Client: My target is a Streptomyces SRPBCC family protein: MGTVHAKASGSASAQLVWERYAVYRHWAQWAPQITAVDAPGERIAPGARGTVSSWFGVTVRFRIDDVDETGHTWSWQVRLGPLKVRLLHAVTPTAEGALTTLTLRGPWIVIAPYTPLARLALRRLVRGGRSALPGR

The starting design is a 66-residue minibinder: LLRLSEGDIIRYAMRPFKLIVRYVKRYSRNRKKHKGGGEEAEAEAARDWEELAEELRRLWEELLEA

The predicted pose of the binder on its target:
């Protein structure tokens, strides 16, 4: 078991970053490994379960744990067979836009190769301007 | 040449995840073959885990060498 902390800051507002996290339709646009999401409703909600299709050619099961729409934090778990990873995300406004953080817990064999992808995803989340992610 | 592009990061991550996916598929077949468990399932799962770990270690050594 291992733990990784990652962060990124950029020009997107905290509200924009939050919508990118909270609305399933946006996940494929900032998470480079995700091709599709199948989940109930349009937004993350506590207890929701779903699946993510990836370019690895496999479906990953997930469960949303906590969601704080006001505080802009959320946590979830993903499972690929016997491999389970827990994720905690937060968004904080800054003078230039927003800071987002991720705490990643799971087996090192998954955590280590995933970390570069996670850092890329965080950079995409906070990118302002011409991002393809609409506010709504 | 100071930073990897987004495409380079994605390409490098694809290799270890392909190995992980193979392990997961073997794990699923192992559970089905041994009706969900048992001493033989645990031994096979441990061998598959060690094989995966060694392949990933070797792959990372190759990437760091490049």
């Amino acid at each position: 078991m291992g733990t990784v902390h990652a962060k990124a800051s950029g020009s997107a507002s905290a509200q924009l970053v939050w919508e990118r996290y909270a609305v399933y339709r946006h996940w494929a646009q900032w998470a480079p490994q995700i091709t599709a999401v199948d989940a109930p409703g349009e937004r993350i909600a506590p207890g929701a379960r779903g699946t993510v299709s990836s370019w690895f050619g496999v479906t990953v099961r997930f469960r949303i744990d906590d969601v704080d729409e006001t505080g802009h934090t959320w946590s979830w778990q993903v499972r690929l067979g016997p491999l389970k990873v827990r994720l905690l995300h937060a968004v904080t406004p800054t003078a230039e836009g927003a800071l987002t953080t991720l705490t990643l817990r799971g087996p090192w064999i998954v955590i280590a190769p995933y970390t570069p992808l996670a850092r890329l995803a965080l950079r995409r989340l906070v990118r302002g301007g011409r991002s393809a992610l609409p506010g709504r | 040449l100071l930073r990897l592009s987004e495409g380079d990061i994605i390409r490098y991550a694809m290799r270890p995840f392909k190995l992980i996916v193979r392990y997961v598929k073997r794990y699923s077949r192992n559970r089905k073959k041994h009706k969900g468990g048992g001493e033989e399932a645990e031994a096979e799962a441990a061998r598959d885990w060690e094989e995966l770990a060694e392949e990933l270690r070797r792959l990372w050594e190759e990437l760091l060498e490049a």

What does the site look like?

Consultant: It is largely hydrophobic, with arginines at one edge. The binder's first helix runs from target Arg124 and Arg127, past Leu120, Leu117 and Trp55, to Leu80 and Pro82. Its second helix covers target Ile109. Every structure and outcome here is computed, and none is measured.

Client: For the first round, sort Glu6→Asp with Tyr27→His: stronger binder, weaker binder, or no change?

Consultant: Weaker, as predicted, so the starting design stays. Binder Glu6 lies against target Leu120 and forms salt bridges with Arg124 and Arg127, while binder Tyr27 rests on target Pro82. The variant has no reliable placement. Both replacements are smaller and may reach their partners poorly, but their effects can't be separated.

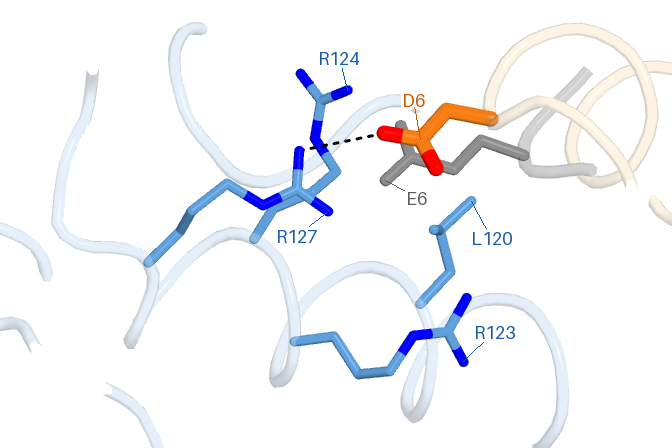
Glu6→Asp, with the old side chain gray, the new one orange, and target Leu120, Arg123, Arg124 and Arg127 blue. Only one of the repeated predictions is pictured each time, with dashes for its possible hydrogen bonds; the text follows the consensus of the predictions, so the two can differ.

Client: Label Leu56→Gln as a gain, a loss or neutral for binding.

Consultant: A predicted loss, and it is set aside. Leu56, on the binder's second helix, touches target Ile109. A polar amide may suit that greasy side chain less well, though the variant's pose is too uncertain to tell.

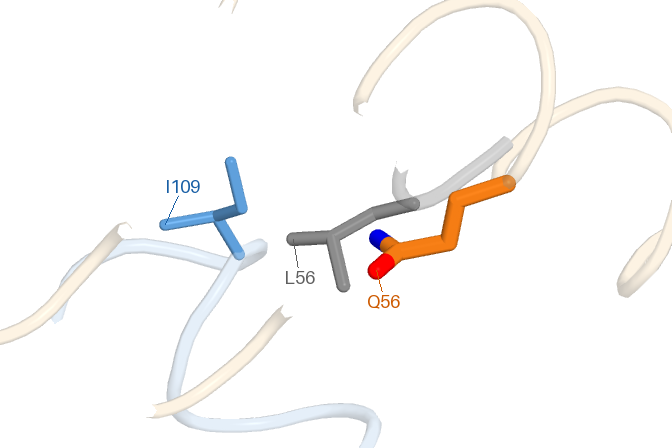
Leu56→Gln laid onto the earlier design's pose, beside target Ile109.

Client: Is Met14→Lys an upgrade or a downgrade?

Consultant: A predicted upgrade, making this the best design so far. Position 14, on the binder's first helix, leans on target Trp55 before and after. Lysine's long carbon chain can lie along an aromatic ring while its charge stays in water. That may help, but the unchanged contact doesn't explain the gain.

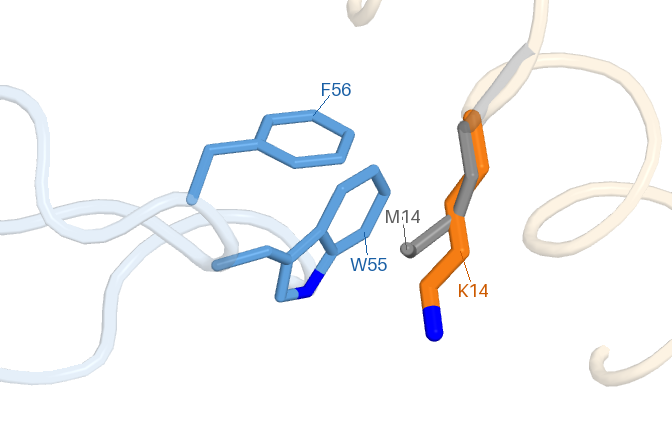
Met14→Lys beside target Trp55 and Phe56.

Client: With Lys14 in place, would Glu6→Leu make the binder better?

Consultant: Probably not; it looks far worse in the prediction. In the best design so far, binder Glu6 touches target Leu120 and pairs with Arg124. Leucine could offer the hydrophobic contact but no salt bridge, and the variant can't be placed with confidence. The charge seems to matter, and Glu6 stays.

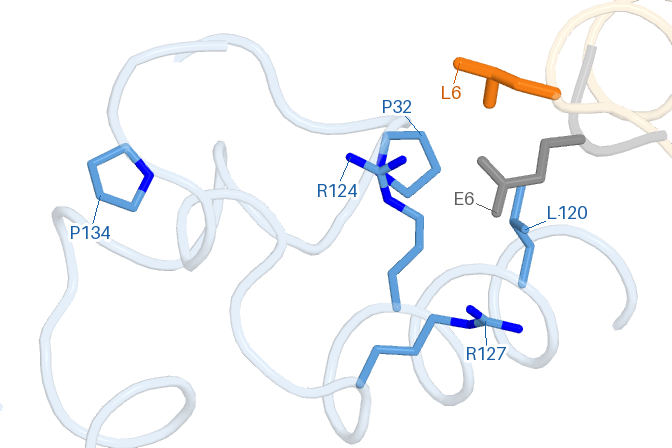
Glu6→Leu among target Pro32, Leu120, Arg124 and Arg127.

Client: Does the Lys14 design bind better with Leu56→Gln?

Consultant: No, it is predicted to bind worse, so leucine remains. Binder Leu56 still meets target Ile109, and no dependable pose emerges with glutamine. Lost hydrophobic packing is again a possible cause.

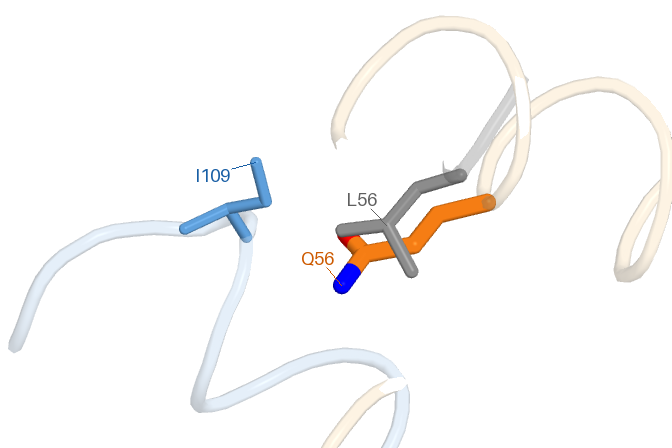
Leu56→Gln superimposed on the earlier design's pose, near target Ile109.

Client: Good or bad for binding: Lys18→Arg?

Consultant: Neither, as modelled, and it isn't kept. Lys18, on the binder's first helix, only grazes target Phe56, and arginine finds no lasting contact. Exchanging positive side chains at the rim plausibly changes little.

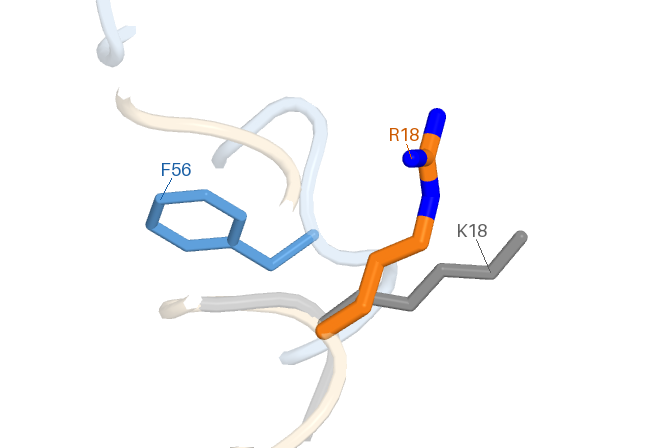
Lys18→Arg near target Phe56.

Client: Which bin does Ala13→Met go in: stronger, weaker or unchanged?

Consultant: Weaker, by prediction, so it is dropped. Binder Ala13 sits in the first helix's contact face, against target Leu117. The methionine variant has no convincing pose, perhaps because a long side chain doesn't fit where the helix runs so close to the target.

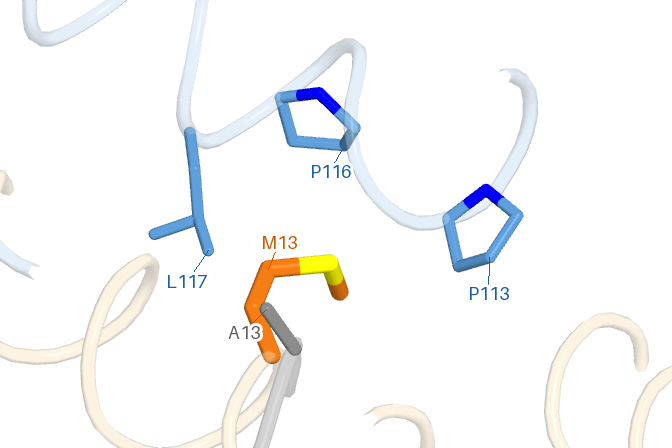
Ala13→Met with target Pro113, Pro116 and Leu117.

Client: Gain, loss or neutral: Ala13→Thr together with Ala53→Gly?

Consultant: A computed gain, and both join Lys14 in the best design so far. Binder Thr13 keeps target Leu117 and adds Trp55. Binder Phe17 shifts from target Pro113 and Tyr114 onto Trp55 and Val58. Position 53, on the binder's second helix, just brushes target Ile109 either way. Threonine's short branch may fill a small gap, but neither edit is tested alone, so neither gets the credit.

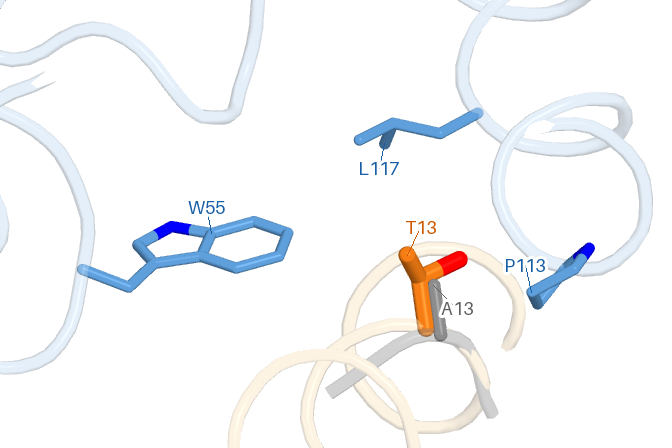
Ala13→Thr with target Trp55, Pro113 and Leu117.

Client: On that design, is Lys18→Met an upgrade or a downgrade?

Consultant: A large predicted downgrade, so lysine stays. Binder Lys18 now rests on target Phe56, as does methionine. The differences lie elsewhere: binder Thr13 trades target Trp55 for Pro116, and binder Phe17 loses target Trp55 and Val58. Since arginine is tolerated in an earlier round, positive charge may help here, though the contacts don't show how.

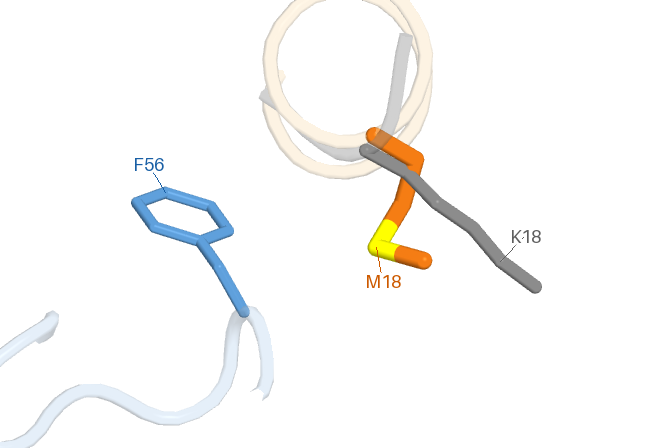
Lys18→Met beside target Phe56.

Client: Would Tyr27→His plus Leu56→Gln improve the binder?

Consultant: Probably not; the prediction is far worse, and both are discarded. The edits alter binder Tyr27, against target Pro82, and binder Leu56, against target Ile109. The variant's position is uncertain. Making both spots more polar may weaken the packing of both helices.

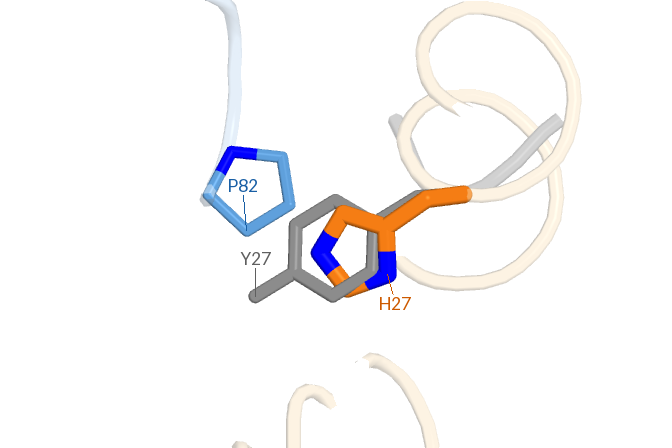
Tyr27→His beside target Pro82.

Client: Does the design with Thr13 and Gly53 bind better with Leu56→Gln alone?

Consultant: No, modelled binding is far worse, and the edit is rejected. Binder Leu56 touches target Ile109, whereas the glutamine variant has no trustworthy pose. So this edit can cause a large drop here without His27.

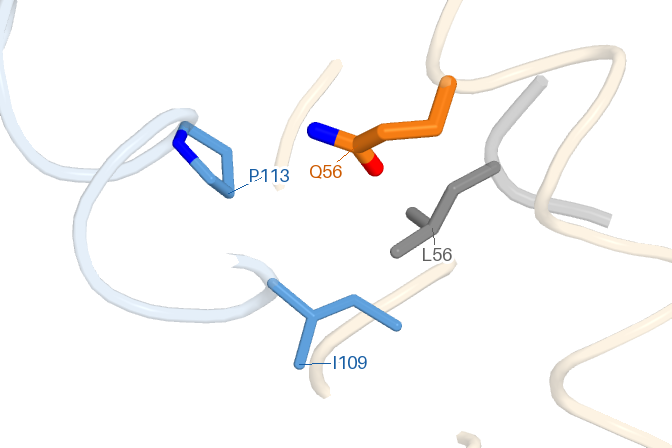
Leu56→Gln overlaid on the earlier design's pose, with target Ile109 and Pro113.

Client: Is Leu4→Pro with Glu6→Asp good or bad for binding?

Consultant: Bad, by a wide predicted margin, so neither is kept. Binder position 4, in a loop, has no stable target contact either way. Binder Asp6 still touches target Leu120 but loses the salt bridges to Arg124 and Arg127. Binder Thr13 moves from target Trp55 to Pro116, and binder Phe17 from target Trp55 and Val58 to Pro113 and Tyr114. Aspartate may be too short for the arginines, although proline could also disturb the nearby backbone.

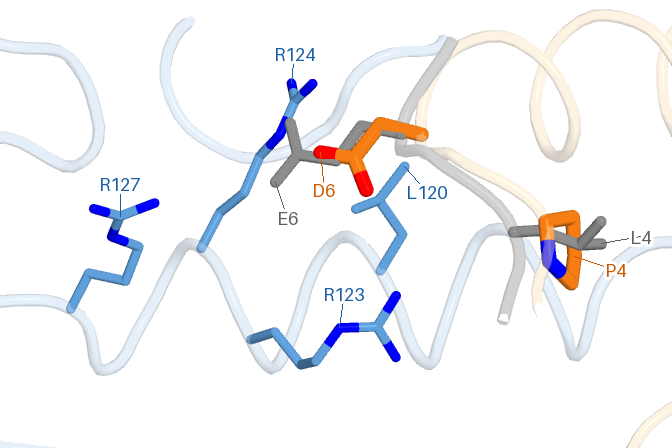
Glu6→Asp and Leu4→Pro, with target Leu120, Arg123, Arg124 and Arg127.

Client: Stronger, weaker or no change: Ile9→Trp with Ile10→Ser?

Consultant: Much weaker, as computed, so both isoleucines remain. On the first helix, binder Ile9 contacts target Pro116 and Leu120, and binder Ile10 contacts target Pro32, Trp55 and Leu120. The variant can't be reliably positioned. Tryptophan may crowd this hydrophobic patch, serine may leave it underfilled, or both.

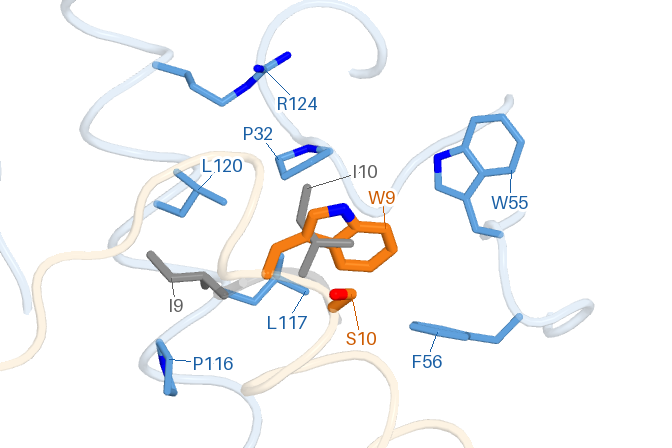
Ile9→Trp and Ile10→Ser among target Pro32, Trp55, Pro116 and Leu120.

Client: How would you label Arg11→Asn: gain, loss or neutral?

Consultant: A predicted loss, leaving the best design so far unchanged. Neither residue at this position on the binder's first helix holds a target contact. Yet binder Thr13 loses target Trp55, and binder Phe17 exchanges target Trp55 and Val58 for Tyr114. The effect appears indirect, and its cause is unclear.

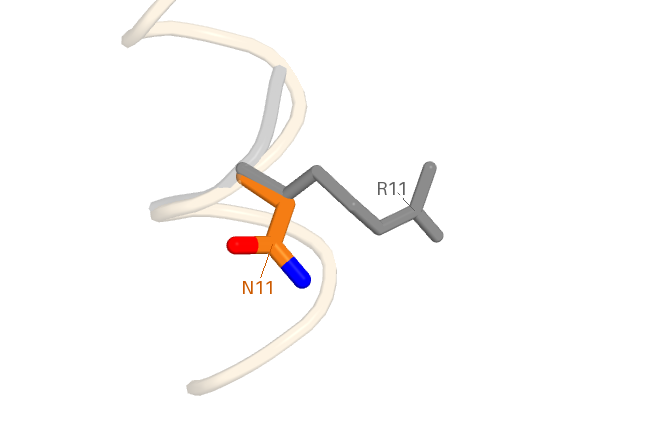
Arg11→Asn, with no target residue close enough to draw.

Client: Upgrade or downgrade: Arg11→Asn together with Pro16→Ser?

Consultant: A modelled upgrade, and both enter the best design so far. Binder Asn11 still has no steady partner. Binder Pro16 sits against target Pro113, which Ser16 only skims. Binder Tyr12 picks up that proline, and binder Phe17 adds target Ser54, while binder Ile10 and Ile20 lose target Trp55 and Val110, respectively. Comparison with the previous round points to Ser16, at least alongside Asn11. Replacing a proline within the first helix can restore a backbone hydrogen bond, which may let the helix settle differently.

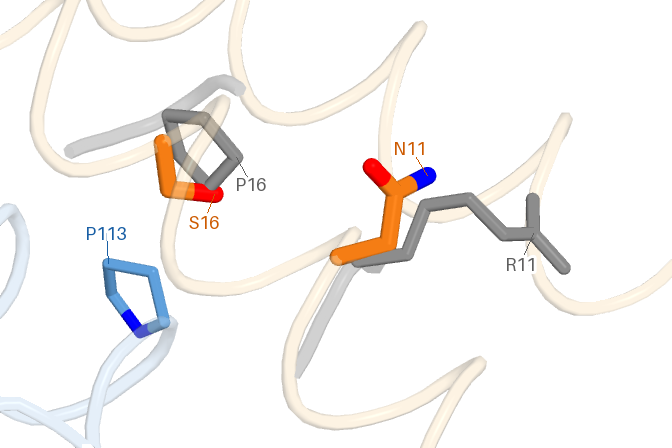
Pro16→Ser and Arg11→Asn, with target Pro113.

Client: Would Leu56→Gln make this version better?

Consultant: Probably, yes; it is predicted to improve binding and is kept. Where binder Leu56 simply lies against target Ile109, Gln56 hydrogen-bonds to that residue's backbone and touches target Pro113. Binder Ile20 regains target Val110, and binder Trp49 adds target Pro107. The same edit is far worse just before Asn11 and Ser16 arrive, so that pair may position the binder to give the amide a partner.

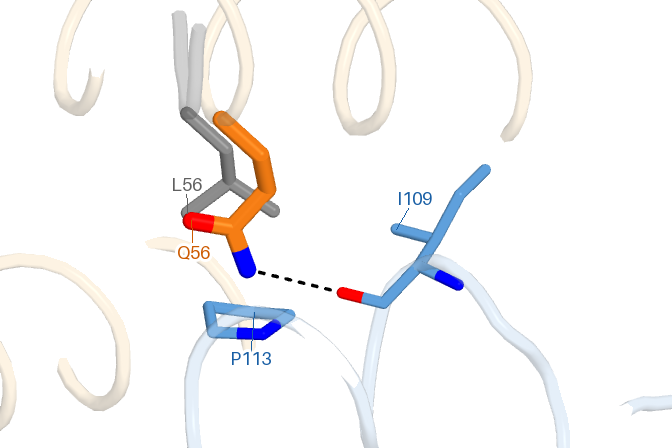
Leu56→Gln with target Ile109 and Pro113.

Client: Which design is best overall?

Consultant: The one carrying Arg11→Asn, Ala13→Thr, Met14→Lys, Pro16→Ser, Ala53→Gly and Leu56→Gln: LLRLSEGDIINYTKRSFKLIVRYVKRYSRNRKKHKGGGEEAEAEAARDWEELGEEQRRLWEELLEA

It is predicted to be far better than the start, with a confidently modelled interface.

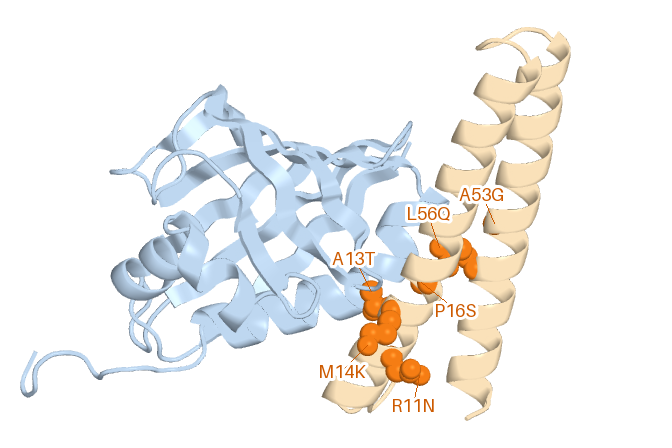
The final complex, with the target pale blue, the binder pale orange, and side chains that differ from the start as orange spheres.

Client: What does this target want from a binder?

Consultant: The predictions favor a mostly hydrophobic face with well-placed polar groups. At its center, binder Phe17 spans target Ser54, Trp55, Phe56, Val58 and Leu80. Binder Ile9 and Ile10 cover the patch around target Leu117 and Leu120. Binder Ile20, Val21, Tyr23, Val24 and Tyr27 extend the face toward target Pro82, while binder Trp49 and Leu52 cover target Ile109.

On the binder, they also favor glutamate at 6 to reach the target's arginines, a small residue such as threonine at 13, lysine at 14, and a positive side chain at 18. Serine is preferred to proline at 16, at least alongside Asn11.

They argue against leucine at 6, methionine at 13 or 18, and Asn11 alone, as well as the tested pairs containing Asp6, His27, or Trp9 and Ser10. At binder position 56 they favor leucine, unless the pose lets glutamine reach the backbone of target Ile109.